Q: The target is a DUF2750 domain-containing protein from Bacteroidota: MLTSKQIDEILAKTPLKRYKYFMRTAVKEEQIWSLSNDEGWLLLDLASNQDKSAFAVFPHEEFAEIFHRQVGYEGFSAVPLDLYEFIEWLDGLEAEHIEVAVFPTPDLQSVVVRAAHLKDDFQAEFDKDKDENED
The starting binder is a nanobody: QVQLVESGGGLVQAGGSLRLSCAASGFTGGIITYAWYRQAPGKEREWVAAILRINGKTKYADSVKGRFTISRDNAKNTVYLQMNSLKPEDTAVYYCYVLSPGQYWGQGTQVTVSA

The predicted pose of the binder on its target:
């Protein structure tokens, strides 16, 4: 469980540092968080392309809850997602031209990447663990 | 448990219209996207159009822009594809697709456009 001070320190990280924190946390916990309501999953309109939407992901429940409450997305709640199921879903997000907003903060700052890019980054993270475990 | 039931396919003359429907049921998680794909004989399946469940934003393949309209009825979990000004090149099996959170496919419905 994160303290209020830890939450503030993590939220103050740069978008790139939050991206790396998300990647490591997701692999460690084998879980990620997103936001949904009765109508569906939260999608953000982001500046990388005016016609594209982004699926928001978070490393911990607390950050998803902070995000939707402070931005003002009514009726949403944090939903845990199995990491390996999420990685399979990236193919569908890519096919449907939905990007991934990784660990956005309430000021709408985030690394936003193609779903295929994020999948490659997860594969690289797993391959790094294998290399480190070789004798 | 998850079911996608497509309807509305058939034979039509070039320049004609058809409306496809797909009723989605059995989804326990939120739906992200409804979409239509198509596959002509001997070709790879291609994306046609999509609509986001949450906000109704639409996107279209260049080959169908201005001729096809995707829409949805969230209360009925149903997606539609209105196809106008049909061309022989539109002949294909059309598949309903749902992203929620996994990928789900319908059985397909044949659309044949005669010259």
């Amino acid at each position: 469980m994160l303290t209020s001070k830890q939450i503030d320190e993590i939220l103050a990280k740069t978008p790139l540092k939050r991206y790396k924190y998300f990647m490591r946390t997701a692999v460690k916990e084998e879980q990620i968080w997103s936001l949904s309501n009765d109508e569906g999953w939260l999608l953000l309109d982001l500046a990388s392309n005016q016609d594209k939407s982004a699926f928001a992901v978070f490393p911990h429940e607390e950050f998803a809850e902070i995000f939707h409450r402070q931005v003002g997305y009514e009726g949403f709640s944090a939903v845990p997602l199995d990491l390996y199921e999420f990685i399979e879903w990236l193919d569908g997000l890519e096919a449907e031209h939905i990007e991934v907003a990784v660990f956005p903060t309430p000021d709408l700052q985030s690394v936003v990447v193609r779903a295929a890019h994020l999948k490659d980054d997860f594969q690289a993270e797993f391959d790094k663990d294998k290399d480190e475990n070789e004798d | 448990q998850v079911q996608l039931v497509e309807s509305g396919g058939g034979l039509v003359q070039a320049g004609g219209s058809l409306r496809l429907s797909c009723a989605a049921s059995g989804f326990t998680g939120g739906i992200i996207t409804y979409a239509w794909y198509r596959q002509a004989p001997g070709k790879e399946r291609e994306w046609v159009a999509a609509i986001l469940r949450i906000n109704g934003k639409t996107k279209y393949a260049d080959s169908v822009k201005g001729r096809f309209t995707i829409s949805r009825d969230n209360a009925k979990n149903t997606v539609y594809l209105q196809m106008n000004s049909l061309k022989p090149e539109d002949t294909a099996v059309y598949y309903c697709y749902v992203l929620s959170p996994g990928q789900y496919w319908g059985q397909g419905t044949q659309v044949t456009v005669s010259a």
With each chain numbered sequentially, how does the nanobody sit?

A: Its CDR1 lies against the target's Trp41, Phe55 and Glu96, CDR2 covers the loop from Glu39 to Asp45, and CDR3 meets the helix bearing Trp89, Gly92 and Leu93. Framework residues Tyr37 and Trp47 hydrogen-bond to the target's Glu96. All structures and mutation effects here are computed predictions, not measurements.

Q: What does Leu52→Thr do in the binder's CDR2?

A: It scores level with the start and is not kept. Threonine still touches the target's Leu43, and new contacts nearby bring no net gain.

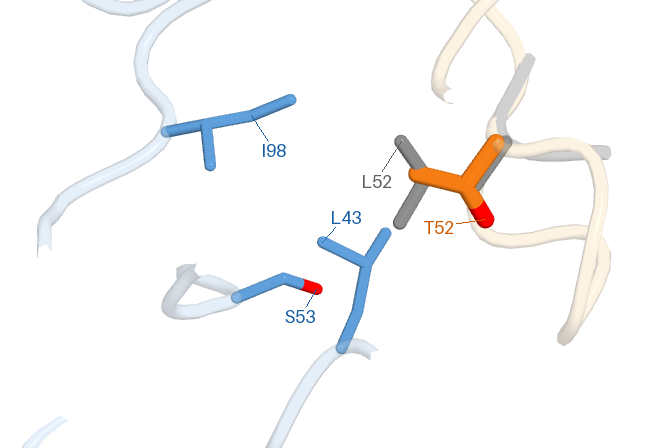
Leu52→Thr, with the old side chain gray, the new one orange, and target residues Leu43, Ser53 and Ile98 blue. The close-ups each come from a single predicted structure, whose polar contacts are dashed; a bond that most other predictions lack is treated as absent in the text.

Q: And Arg53→Gln, next door?

A: It scores above the start and becomes the best design so far. Glutamine keeps arginine's hydrogen bond to the backbone of the target's Glu39, so a positive charge seems unnecessary here. The binder's Leu99 gains contact with the target's Glu96 while its Asn74 loses a bond to Glu39, leaving the cause of the gain unclear.

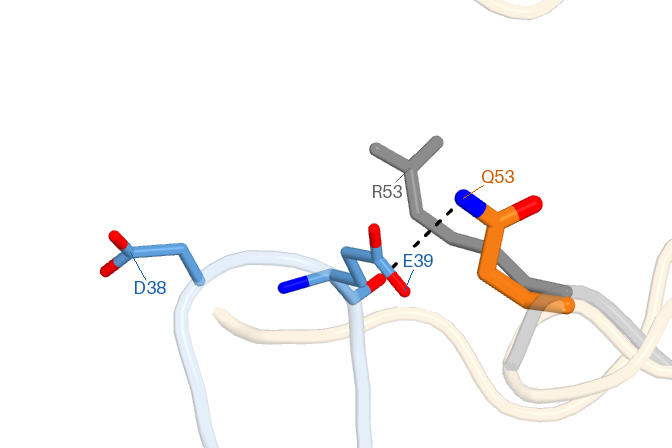
Arg53→Gln beside the target's Asp38 and Glu39.

Q: What about Thr33→Arg/Lys57→Arg, in CDR1 and CDR2?

A: The calculation strongly disfavors the pair, and finds no reliable placement for the binder. Thr33 lies against the target's Glu96, whereas Lys57 has no stable contact at this stage. Arginine may be too long for position 33, but neither mutation can be blamed alone.

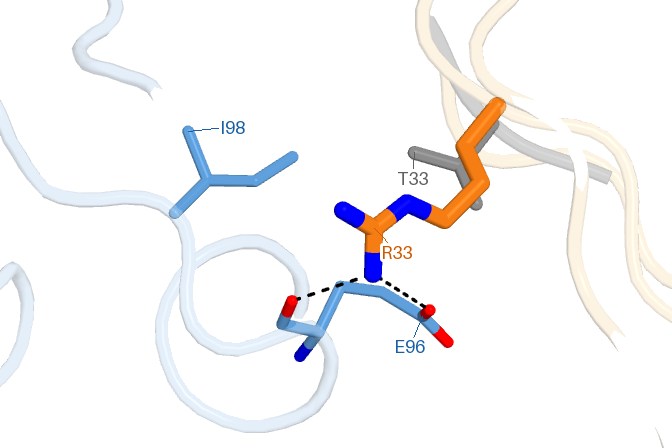
Thr33→Arg with the target's Glu96 and Ile98.

Q: How does Ile54→Leu/Tyr97→Asp fare, in CDR2 and CDR3?

A: It scores far below the best design so far, with an uncertain binding geometry. Ile54 rests against the target's Gly40, Leu43 and Phe76, and Tyr97 against its Glu96. Altered branching at 54 or an acid replacing the ring at 97 could each be responsible.

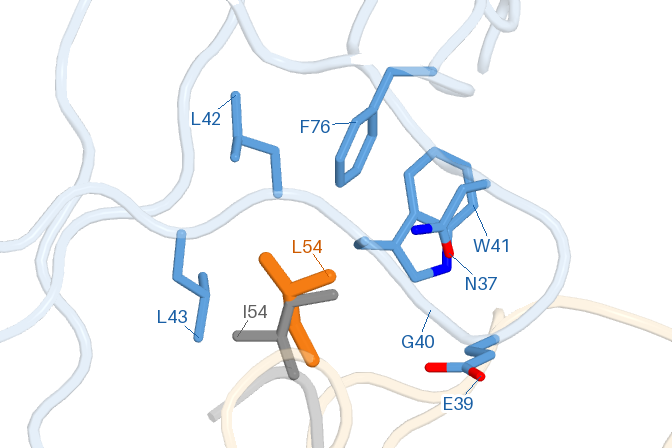
Ile54→Leu among the target's Gly40, Trp41, Leu43 and Phe76.

Q: And Pro101→Lys in CDR3?

A: Predicted affinity is essentially unchanged, so proline stays. Lysine touches the target's Trp41 as proline does, suggesting that the rigid ring is dispensable.

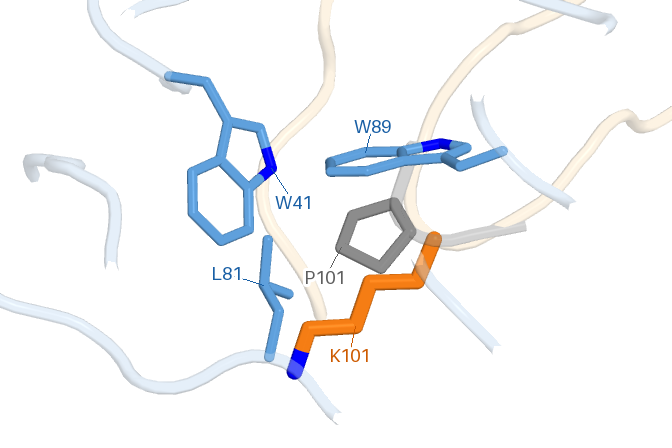
Pro101→Lys near the target's Trp41, Leu81 and Trp89.

Q: What happens with its neighbour, Ser100→Phe?

A: This mutant scores below the best design so far. The backbone of Ser100 hydrogen-bonds to the target's Trp89, which phenylalanine only grazes. The bulky ring may shift the loop out of bonding position.

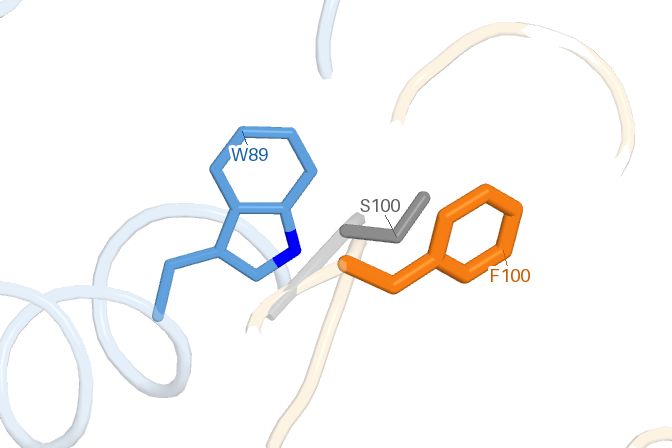
Ser100→Phe beside the target's Trp89.

Q: What of Thr33→Asp/Pro101→Arg?

A: The calculation favors it, and both mutations are carried forward. Arg101 trades proline's contact with the target's Trp41 for one with Trp89 and a salt bridge to Glu85, while the binder's Ile32 gains the target's Leu93. Asp33 stays against the target's Glu96 despite their like charges. The salt bridge is a plausible benefit, but neither mutation is isolated.

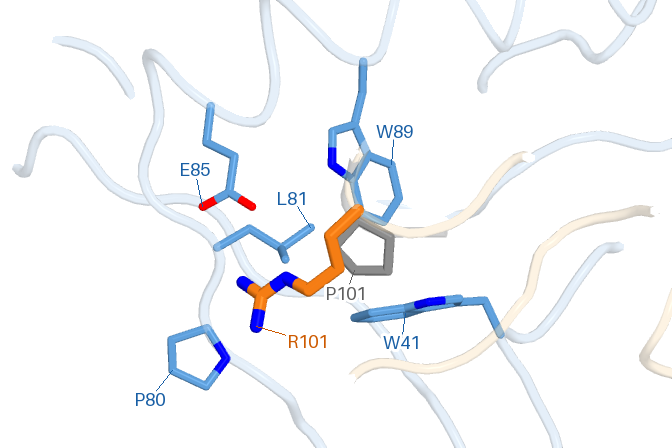
Pro101→Arg with the target's Trp41, Glu85 and Trp89.

Q: How about Tyr97→Trp in CDR3?

A: Predicted affinity is much lower, and the complex has no dependable arrangement. Tyrosine lies against the target's Glu96, where the larger indole may not fit. With the earlier aspartate pair, this suggests a need for tyrosine's particular shape.

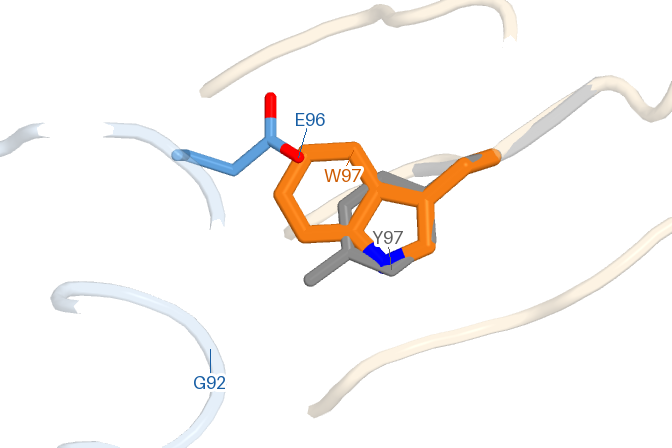
Tyr97→Trp, overlaid on the earlier design's pose, near the target's Gly92 and Glu96.

Q: And Ile54→Lys in CDR2?

A: It falls far below the best design so far. Isoleucine now nestles against the target's Gly40, Trp41 and Phe76, whereas lysine moves to Leu43 and bonds to its backbone. The binder's Lys57 also loses its salt bridge to the target's Asp45. A long, charged side chain seems ill suited to this partly aromatic niche.

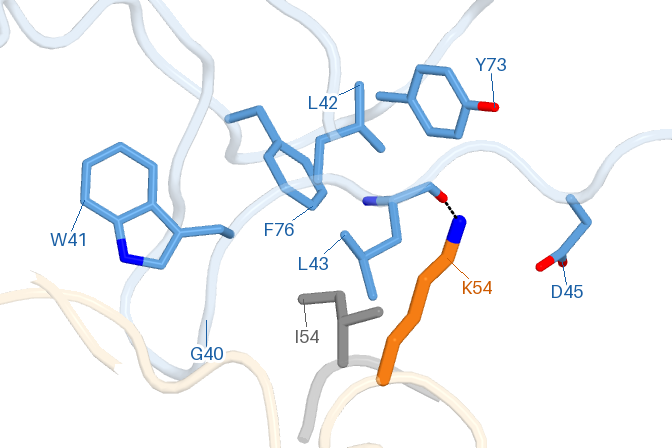
Ile54→Lys among the target's Trp41, Leu43, Asp45 and Phe76.

Q: What does Ile31→Met do in CDR1?

A: The mutant is strongly disfavored. Either side chain only brushes the target's Glu39, Gly40 and Trp41, so direct contacts explain little. The binder's Ile32 loses the target's Leu93 and its Arg101 shifts from Trp89 to Trp41, so isoleucine may help hold the loops in shape.

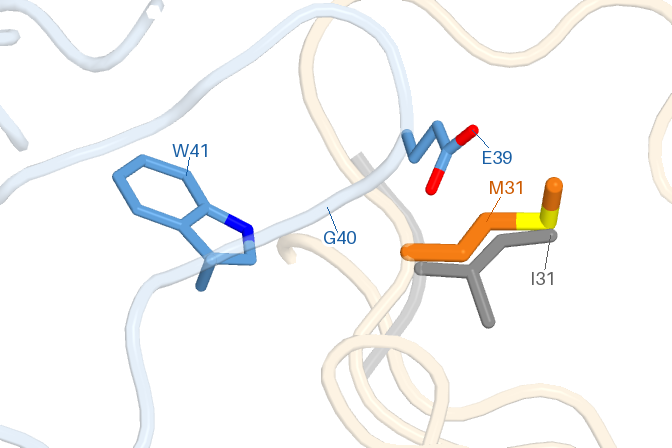
Ile31→Met alongside the target's Glu39, Gly40 and Trp41.

Q: And Gly30→Leu, just before it?

A: This scores far lower, with no trustworthy docking. The backbone of Gly30 hydrogen-bonds to the target's Trp41. That close approach may require glycine's small size or its unusual backbone angles.

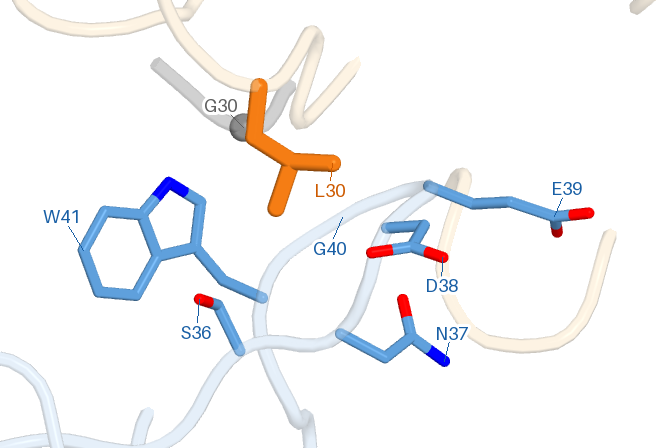
Gly30→Leu, overlaid on the earlier design's pose, by the target's loop from Ser36 to Trp41.

Q: What comes of Ile54→Asn/Arg101→Lys?

A: It ties with the best design so far and is not kept. Asn54 leaves the target's Gly40, Trp41 and Phe76 for Leu43 and its backbone, as Lys54 does, so that shift alone is unlikely to explain lysine's penalty at 54. Lys101 keeps the target's Trp89 but lacks the Glu85 salt bridge. The two effects could be small or could cancel.

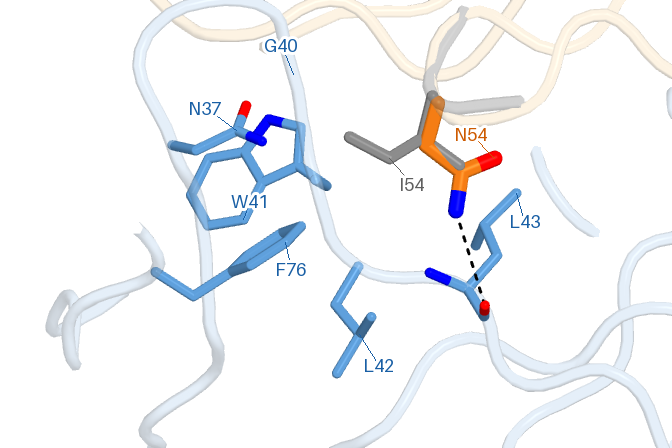
Ile54→Asn with the target's Gly40, Trp41, Leu43 and Phe76.

Q: And Ile32→Met/Asp33→Asn in CDR1?

A: Predicted affinity is far lower. Met32 retains the target's Trp41 and Trp89 and reaches Leu43, Phe55 and Ile98, but gives up Leu93. Asn33 replaces the like-charge pairing with a hydrogen bond to the target's Glu96. These seemingly attractive contacts do not explain the drop, and either mutation could cause it.

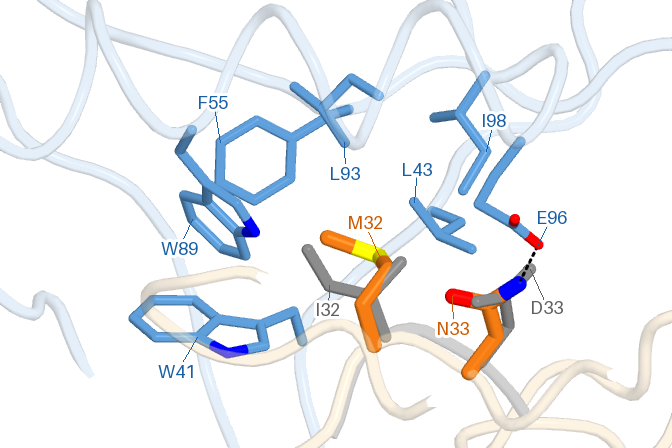
Ile32→Met/Asp33→Asn facing the target's Trp41, Phe55, Trp89, Leu93 and Glu96.

Q: How does Ile54→Thr do?

A: It scores above the best design so far and takes its place. Threonine, branched like isoleucine, keeps the target's Gly40, Trp41 and Phe76 and adds a hydrogen bond to the Trp41 backbone. The binder's Ile31 also gains a backbone bond to that tryptophan. A similar shape with an added hydroxyl probably accounts for the gain.

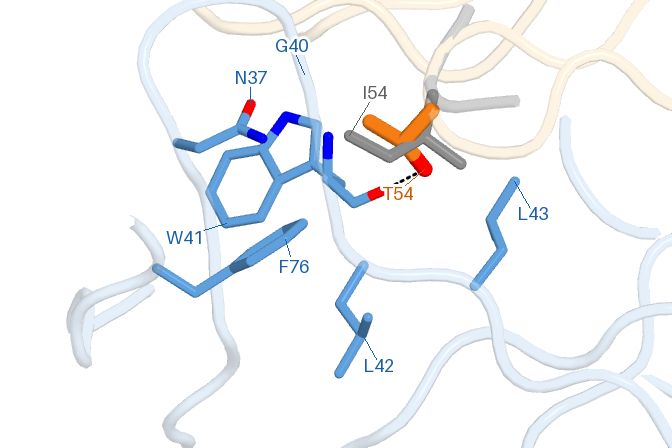
Ile54→Thr against the target's Gly40, Trp41 and Phe76.

Q: What about Lys57→Ser in CDR2?

A: The calculation disfavors it. Lysine now forms a salt bridge with the target's Asp45 and a hydrogen bond to the Gln50 backbone. Serine holds no lasting contact, presumably because it lacks both reach and charge.

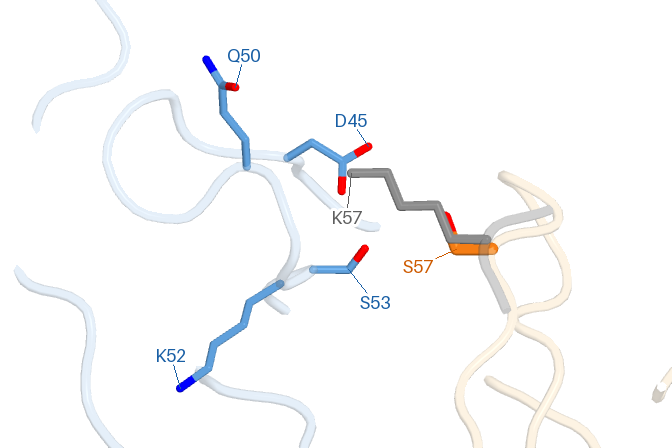
Lys57→Ser near the target's Asp45 and Gln50.

Q: And Gln53→Val?

A: Predicted affinity hardly moves, and glutamine stays. Both residues lean against the target's Glu39, a contact that apparently needs no polar side chain.

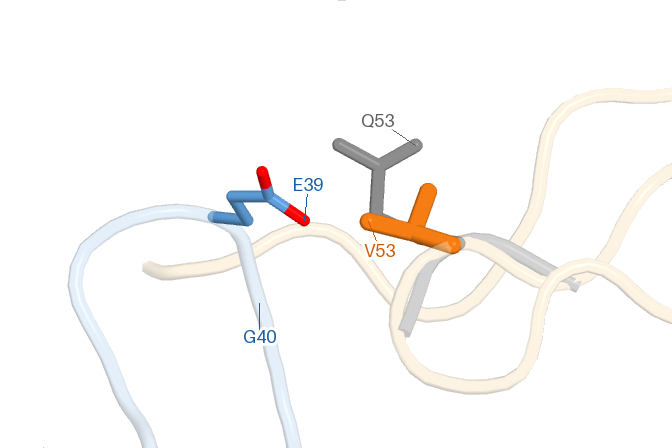
Gln53→Val beside the target's Glu39 and Gly40.

Q: What does Lys59→Gln do, further along CDR2?

A: It scores about the same, so lysine remains. Lysine hydrogen-bonds to the backbone of the target's Glu96 and His97, while glutamine only skims them, Asp51 and Lys52. Those bonds seem to contribute little.

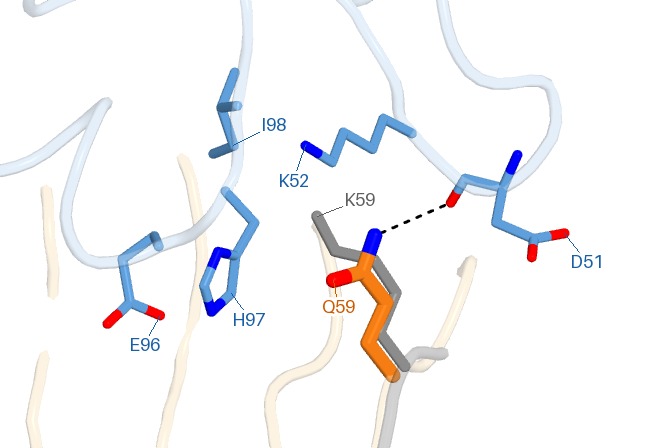
Lys59→Gln near the target's Asp51, Lys52, Glu96 and His97.

Q: And Asp33→Tyr in CDR1?

A: The mutant scores far below the best design so far. Tyrosine removes the like-charge pairing, touches the target's Gly92, Glu96 and Ile98, and bonds to the Gly92 backbone. However, the binder's Tyr37 loses its hydrogen bond to Glu96, and its Trp47 loses the target's His97. The ring probably crowds this site, as arginine may in the earlier pair.

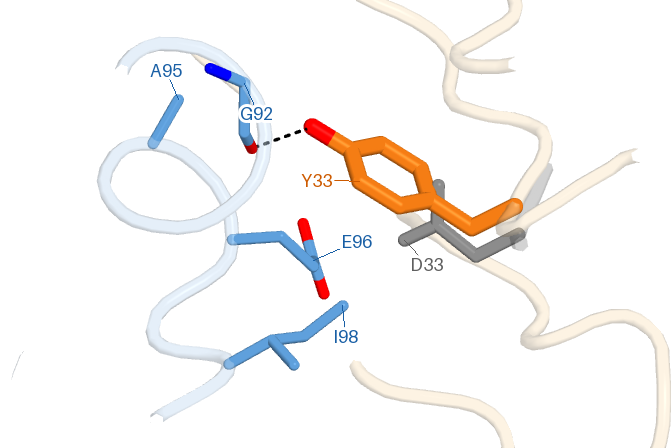
Asp33→Tyr among the target's Gly92, Ala95, Glu96 and Ile98.

Q: Which design comes out best overall?

A: The one with Thr33→Asp/Arg53→Gln/Ile54→Thr/Pro101→Arg, which scores far above the start and has a confidently predicted interface: QVQLVESGGGLVQAGGSLRLSCAASGFTGGIIDYAWYRQAPGKEREWVAAILQTNGKTKYADSVKGRFTISRDNAKNTVYLQMNSLKPEDTAVYYCYVLSRGQYWGQGTQVTVSA

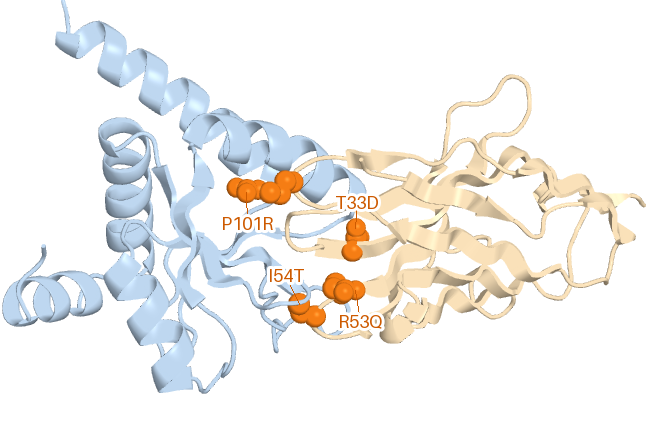
The final complex, with the target pale blue, the binder pale orange, and side chains that differ from the start as orange spheres.

Q: What does this target want from a binder?

A: Around the target's Trp41, the predictions favor a close backbone fit, with glycine at binder position 30, isoleucine at 31, and a small, branched hydrogen-bonding residue, threonine, at 54. Ile32 covers the hydrophobic patch of the target's Trp41, Phe55, Trp89 and Leu93, with Leu99 alongside.

Around the target's Glu96, they favor Tyr97 and a short side chain at 33, leaving room for framework Tyr37 and Trp47 to hydrogen-bond. Lys57 suits the target's Asp45 and Arg101 its Glu85, though the evidence for arginine comes only from paired mutations. Binder positions 52, 53 and 59 tolerate the alternatives tried singly.

The predictions argue against added bulk at 30, 33, 97 and 100, methionine at 31, lysine at 54 and serine at 57. Extra contacts alone do not ensure higher predicted affinity, especially when they displace existing ones.